The starting design was a 126-residue nanobody that the model could not place on its target with any confidence. That target was an orphan protein from Gammaproteobacteria, or possibly one domain of it.

Target: MELYKQEFGQNFDLGFDFKDHPYLIDKSWHNDQCPSFYFKVGEQYYVLWVDYADVEQREEDTPRYVIVEAINEGTSELPEVYAGGGKIVFECEGYTDLKLFLACSQQSHVTH

Starting nanobody: DVQLVESGGGLVQAGGSLRLSCAASGFTFSDADMYWGRQAPGKGREWVSGIDGDGDSTAYASSVKGRFTISRDNAKNTLYLQMNNLKPEDTALYYCVKTEEIEDEDGSGVTYINYWGQGTQVTVSS

Folding the sequences together gives this model.
Amino acid sequence: MELYKQEFGQNFDLGFDFKDHPYLIDKSWHNDQCPSFYFKVGEQYYVLWVDYADVEQREEDTPRYVIVEAINEGTSELPEVYAGGGKIVFECEGYTDLKLFLACSQQSHVTH
Amino acid sequence: DVQLVESGGGLVQAGGSLRLSCAASGFTFSDADMYWGRQAPGKGREWVSGIDGDGDSTAYASSVKGRFTISRDNAKNTLYLQMNNLKPEDTALYYCVKTEEIEDEDGSGVTYINYWGQGTQVTVSS
Repeated sequence: MELYKQEFGQNFDLGFDFKDHPYLIDKSWHNDQCPSFYFKVGEQYYVLWVDYADVEQREEDTPRYVIVEAINEGTSELPEVYAGGGKIVFECEGYTDLKLFLACSQQSHVTH
Repeated sequence: DVQLVESGGGLVQAGGSLRLSCAASGFTFSDADMYWGRQAPGKGREWVSGIDGDGDSTAYASSVKGRFTISRDNAKNTLYLQMNNLKPEDTALYYCVKTEEIEDEDGSGVTYINYWGQGTQVTVSS
């Protein structure tokens, strides 16, 4: 069972299929407000926070999806990724907008 | 061959406006999600804005939201970025980006391949 479901409940709804974004690394922890995932673009780490679909269940008055700059205080082999104090670089309510951001951020090739 | 050719960059004073264009060819433009990225001198590439194939959904980096507008004309195979209230920190080489989704062989997920143009320079003086 996925870590975010272990930490936040078997029925937690991310609003997307996790397998479509295999580069997201689940770092969810039940003492946080909602599930969280880190990813890397070049040398820069980011954390994606995924809040509840139902606004009434959210602790903050923020959009469902929030991406912040993050720091790896571990090694590349044993990452310890923290979002504390990081700048919000993207936020949105719907998966369609999140997908547009995540797809572009994942650079596989450069033409020309 | 995928080709992306940016134009419309230049020198502009802070508070000014520019409109960037990207002429696209070599693929079905209306099927593709399109993006603008930028790279300031001595910095890594930064995602700026994205738009889906139909133009129904748009997204913006927090640093440009409210100032920049992405749009597309699928009849002309052209992507646009209207940049208003420009600031010195917007100085960068701006790239048009096409993303291709490839489903993994076993259906377990997707892989993204990005195609980048050569870029058009935007310089904002104070």

All structures and effects reported here were predicted by computer, and none was measured. Numbering runs sequentially along each chain and follows no antibody scheme. Each mutant was compared with the parent sequence, meaning the best design up to that point.

## D33E

Versus the parent sequence, the D33E mutant was predicted to be the weaker binder. This CDR1 mutation lengthened the side chain but kept its charge. Neither design settled on the target, so contacts could not explain the difference.

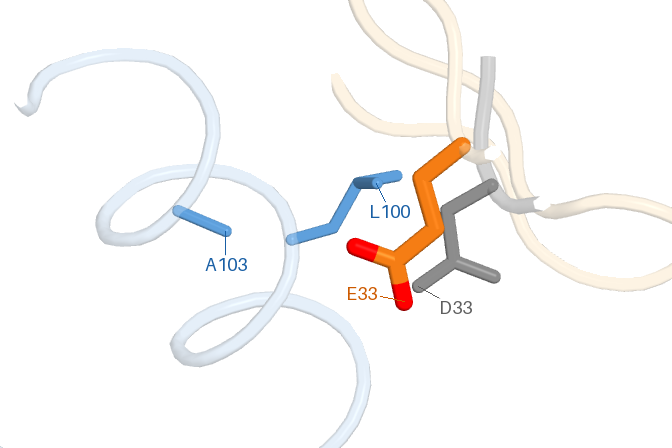
D33E near target L100 and A103, with the old side chain gray, the new one orange and target residues blue. These views use one predicted model apiece and draw its polar contacts as dashes; the description keeps to bonds found in a majority of the models.

## Y115D

For Y115D, the predicted advantage went to the parent sequence. An acid replaced an aromatic ring in CDR3, and the placement remained too uncertain to suggest a cause.

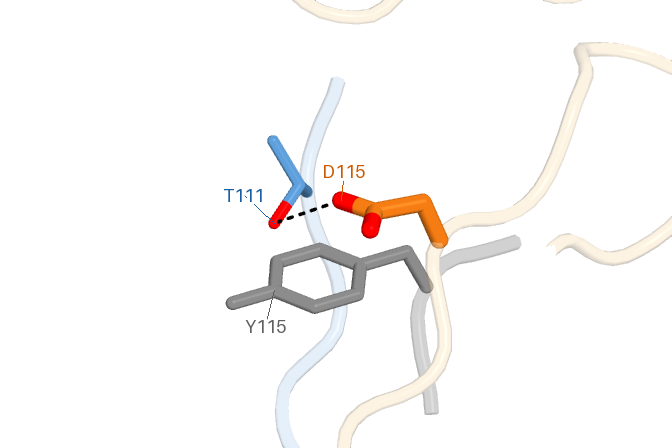
Y115D near target T111.

## D52Y

With D52Y, the binder's modelled hold on the target was stronger, and a defined pose emerged. The CDR2 tyrosine lay against target T96 and L100 and hydrogen-bonded to the T96 backbone. A ring probably suited this partly nonpolar helix face better than a short acid, especially near target D97. The mutation was kept.

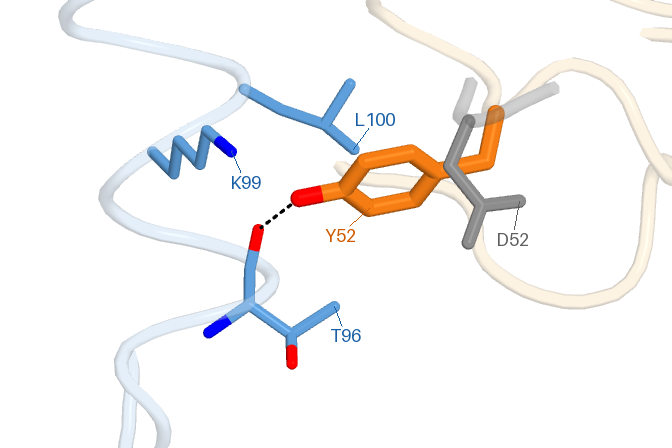
D52Y with target T96, K99 and L100.

## Y35I and A59P

The mutant carrying Y35I and A59P was predicted to bind more strongly than the parent sequence. In CDR1, isoleucine preserved the tyrosine's contacts with target L100 and C104 but gave up its hydrogen bond to the L100 backbone. In CDR2, proline met the same target residues as alanine: F90, D97 and L100.

Binder S62 reached target I88, while binder N114 traded hydrogen bonds to target C104 and Q106 for contact with S108 and a backbone bond to H109. This comparison could not divide the credit, and both mutations were carried forward.

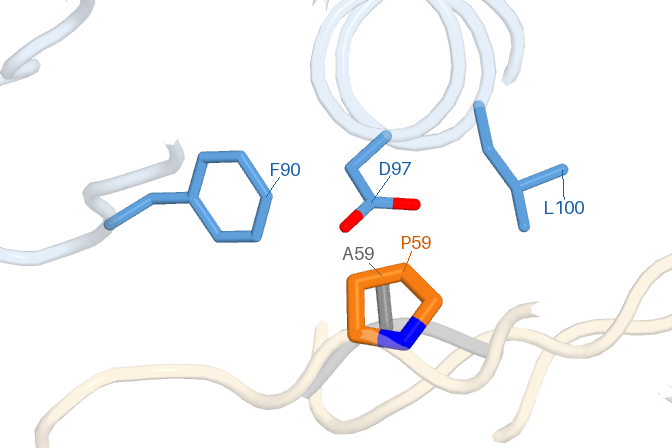
A59P with target F90, D97 and L100.

## P59Y

For P59Y, the computed advantage lay heavily with the parent sequence. Proline had nestled against target F90, D97 and L100, whereas the tyrosine mutant had no reliable placement. The large ring may have fitted poorly there.

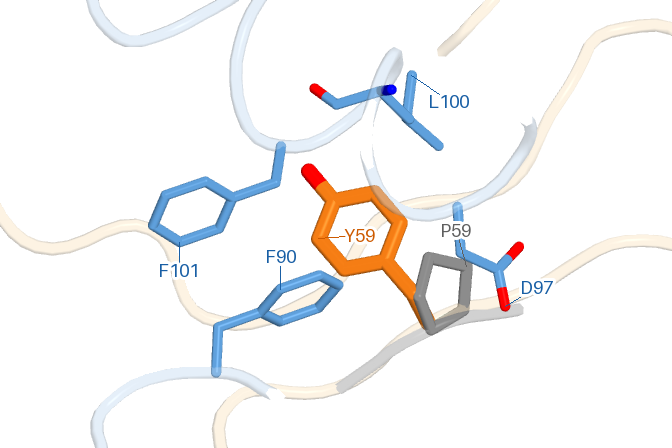
P59Y, laid onto the parent's pose, with target F90, D97, L100 and F101.

## Y52S, I102E and N114F

With Y52S, I102E and N114F, the predicted hold was much weaker. Serine only grazed target L100, losing the tyrosine's interactions with T96. In CDR3, phenylalanine rested on target A103, C104 and Q107 but could not reproduce asparagine's side-chain hydrogen bonds to the A103 and Q107 backbone. Binder position 102 made no consistent contact in either form. Either set of lost interactions could have contributed.

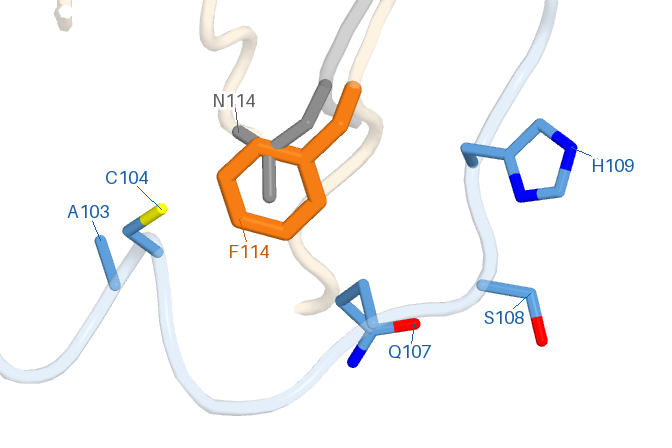
N114F with target A103, C104, Q107, S108 and H109.

## P59A

Versus the parent sequence, the P59A reversion was expected to bind far more weakly. The pose became uncertain, which showed that proline mattered once binder I35 was present. Since alanine had earlier reached the same target residues, proline may have contributed by stiffening the backbone or by fitting more closely.

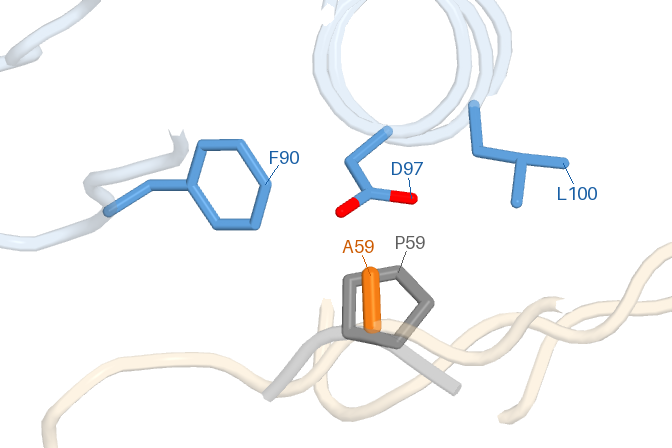
P59A with target F90, D97 and L100.

## I51V, P59V and N114Q

Against I51V, P59V and N114Q together, the parent sequence had a large predicted advantage. Binder I51 had only brushed target L100, while N114 had hydrogen-bonded to target A103 and Q107. No dependable pose remained. Losing the proline was a plausible cause, though the other mutations may have added to it.

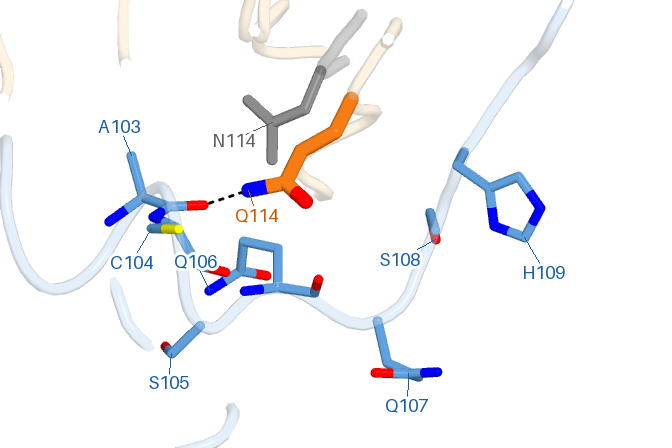
N114Q with target A103 through H109.

## Y52D and P59A

With Y52D and P59A, the computed hold was far weaker. These reversions removed both the ring on target T96 and the proline beside target F90, and the binder no longer found a clear site. Y35I, the only mutation left, appeared insufficient by itself.

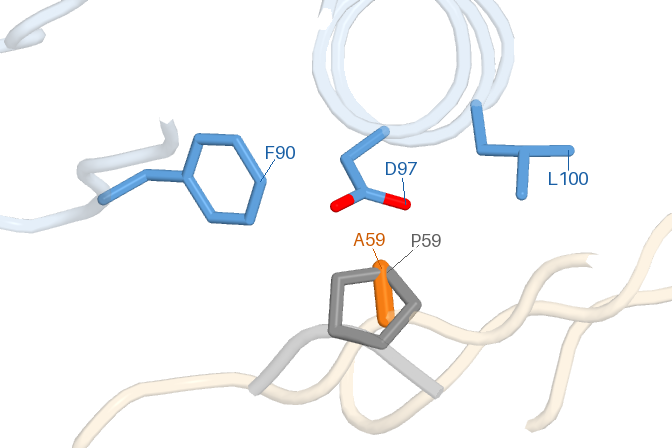
P59A, from the double mutant, with target F90, D97 and L100.

## D33V, V110Y and T111L

The mutant combining D33V, V110Y and T111L was predicted to be a far stronger binder than the parent sequence. All three original residues had been at the margin of contact. In a shifted pose, valine in CDR1 pressed against target L100, and leucine in CDR3 covered target K99 and L100. The CDR3 tyrosine spanned target D20, Q106 and H109, hydrogen-bonding to the histidine.

Binder Y52 also gained target K99, although I35 lost target C104 and binder D104 moved near the like charges of target D17 and D20. Better nonpolar coverage of L100 and the tyrosine's reach probably outweighed these costs. No mutation was tested separately, and all three were kept.

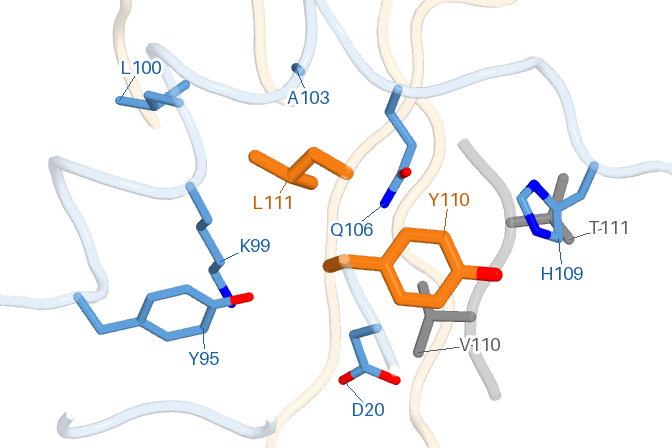
V110Y and T111L, with the old binder laid onto the new pose, near target D20, K99, L100, Q106 and H109.

## P59K

For P59K, the prediction strongly favored the parent sequence. Lysine might in principle have paired with target D97, but the model could no longer position the binder. A flexible, charged chain was apparently no substitute for proline's compact ring.

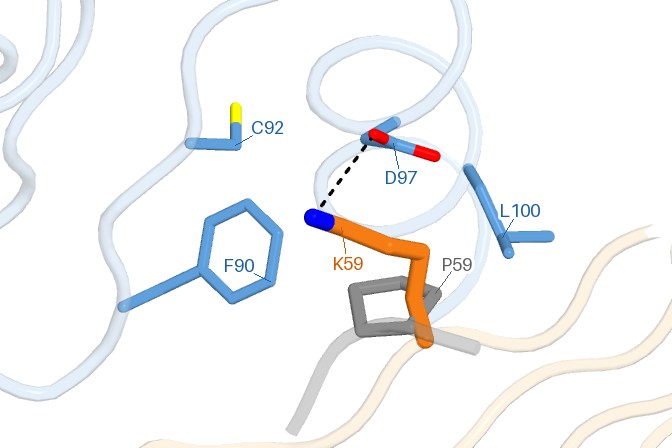
P59K with target F90, C92, D97 and L100.

## I35L

With I35L, the modelled hold was much weaker. Isoleucine had sat firmly on target L100, while leucine only skimmed L100, A103 and C104. Binder V33, S62 and Y112 also lost contact with target L100, I88 and Q106, respectively. The two side chains are isomers, so the branch position probably mattered more than hydrophobicity.

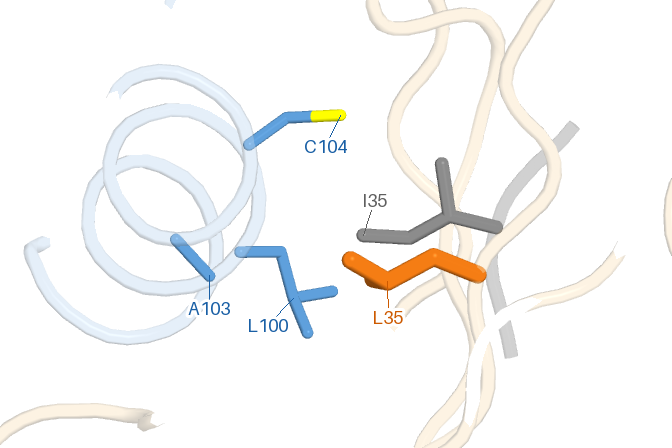
I35L with target L100, A103 and C104.

## Y52H and Y112D

Versus the parent sequence, the mutant with Y52H and Y112D was predicted to bind far more weakly. Binder Y52 had covered target T96, K99 and L100, and Y112 in CDR3 had lain along target Q106, S108 and H109. With smaller, more polar replacements, the pose became unreliable. Either substitution could have been responsible.

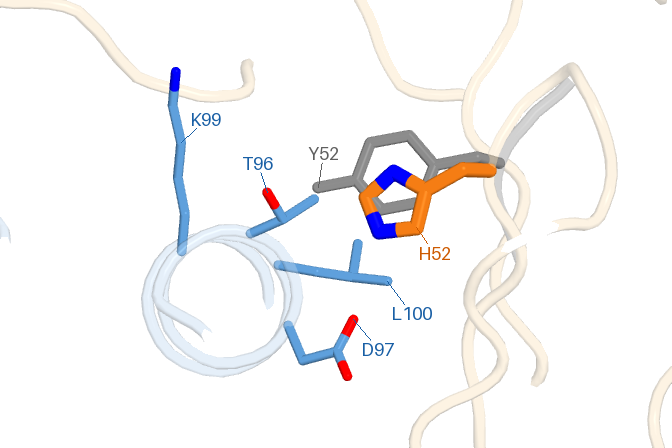
Y52H with target T96, D97, K99 and L100.

## S57R, G109R and Y110Q

Against S57R, G109R and Y110Q together, the parent sequence kept a wide computed lead. In CDR2, R57 replaced serine's hydrogen bond to target D97 with a salt bridge and also bonded to T96. In CDR3, however, R109 lost glycine's backbone bond to target Y95 and only approached K99. Q110 retained just a faint contact with target D20.

Binder W47 and P59 also lost interactions with target L100. These losses seemed to outweigh the salt bridge, whose own value remained unknown.

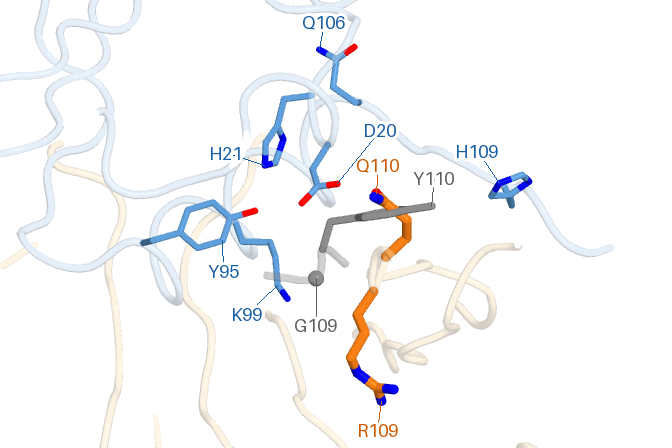
Y110Q and G109R with target D20, H21, Y95, K99, Q106 and H109.

## G50N, Y52V and S108G

With G50N, Y52V and S108G, the expected hold was far weaker. Binder G50 in CDR2 and S108 in CDR3 had made only glancing contacts, and the mutant had no trustworthy pose. Valine lacks tyrosine's reach and hydroxyl, and asparagine may have crowded target L100, but the effects could not be separated.

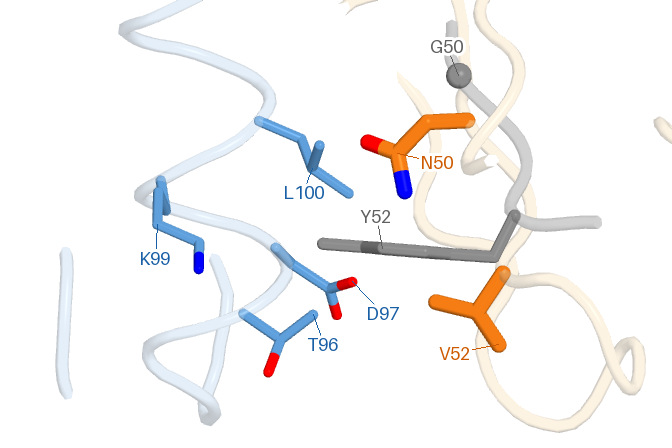
Y52V and G50N with target T96, D97, K99 and L100.

## P59T

The P59T mutant was predicted to be much weaker than the parent sequence. Threonine is close to proline in size, yet no firm placement survived. This suggested that the site beside target F90 needed more than a small side chain.

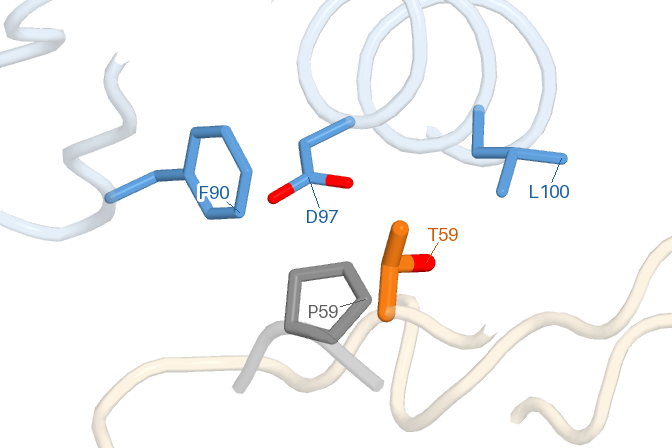
P59T with target F90, D97 and L100.

## P59M

For P59M, the modelled advantage again went to the parent sequence by a wide margin. Methionine offered a nonpolar surface for target F90 and L100, but the pose was left unresolved. Proline's shape or rigidity remained the likeliest explanation.

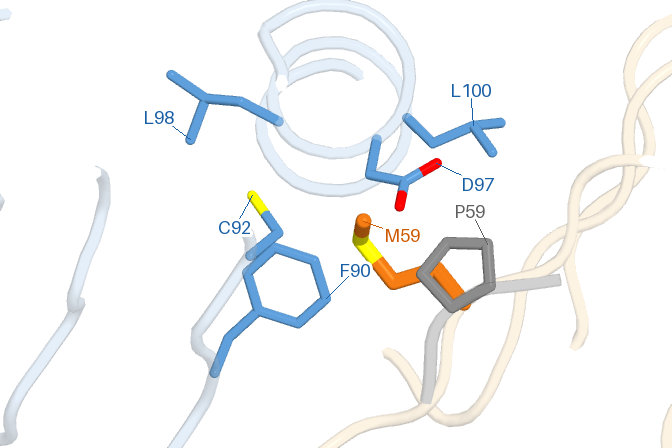
P59M, laid onto the parent's pose, with target F90, C92, D97, L98 and L100.

## Y52P, D106Q and Y112S

With Y52P, D106Q and Y112S, the predicted hold was much weaker. The pose shifted, proline scarcely reached target L100, and serine kept only target Q106 among Y112's partners. Glutamine removed a CDR3 acid from near target D17 but made no lasting contact. Any relief of repulsion was probably outweighed by the loss of both tyrosines.

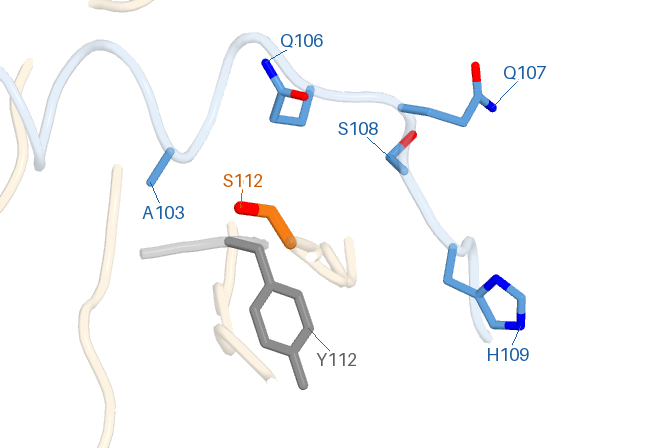
Y112S with target A103, Q106, Q107, S108 and H109.

## The resulting design

The best design carried D33V, Y35I, D52Y, A59P, V110Y and T111L. It had a confidently modelled interface and was predicted to bind far better than the start.

Its sequence: DVQLVESGGGLVQAGGSLRLSCAASGFTFSDAVMIWGRQAPGKGREWVSGIYGDGDSTPYASSVKGRFTISRDNAKNTLYLQMNNLKPEDTALYYCVKTEEIEDEDGSGYLYINYWGQGTQVTVSS

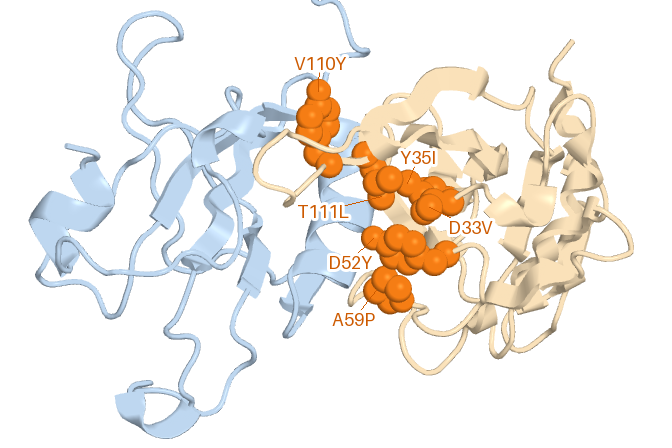
The whole final complex, with the target pale blue, the binder pale orange and side chains that differ from the start as orange spheres.

## What the target favored

The predictions favored a close-fitting nonpolar surround for target L100, supplied by binder V33, I35, Y52, P59, L111 and framework W47, which also met target F90, F101 and C104. The clearest preferences were proline at 59, isoleucine over leucine at 35, and tyrosine over aspartate at 52. Binder I113 covered target A103 and C104, and tyrosines at 110 and 112 lay along the Q106 to H109 loop, though these were never tested singly.

Polar contacts ringed this core: binder S57 with target D97, E101 with target K99, and the backbones of G109 and S62 with target Y95 and V89. The predictions argued against replacing P59, even swapping the branching at 35, or shrinking the interface tyrosines. Binder D104 and D106 still faced the target's acidic D17 and D20 patch, and whether neutralizing them alone would help remained open.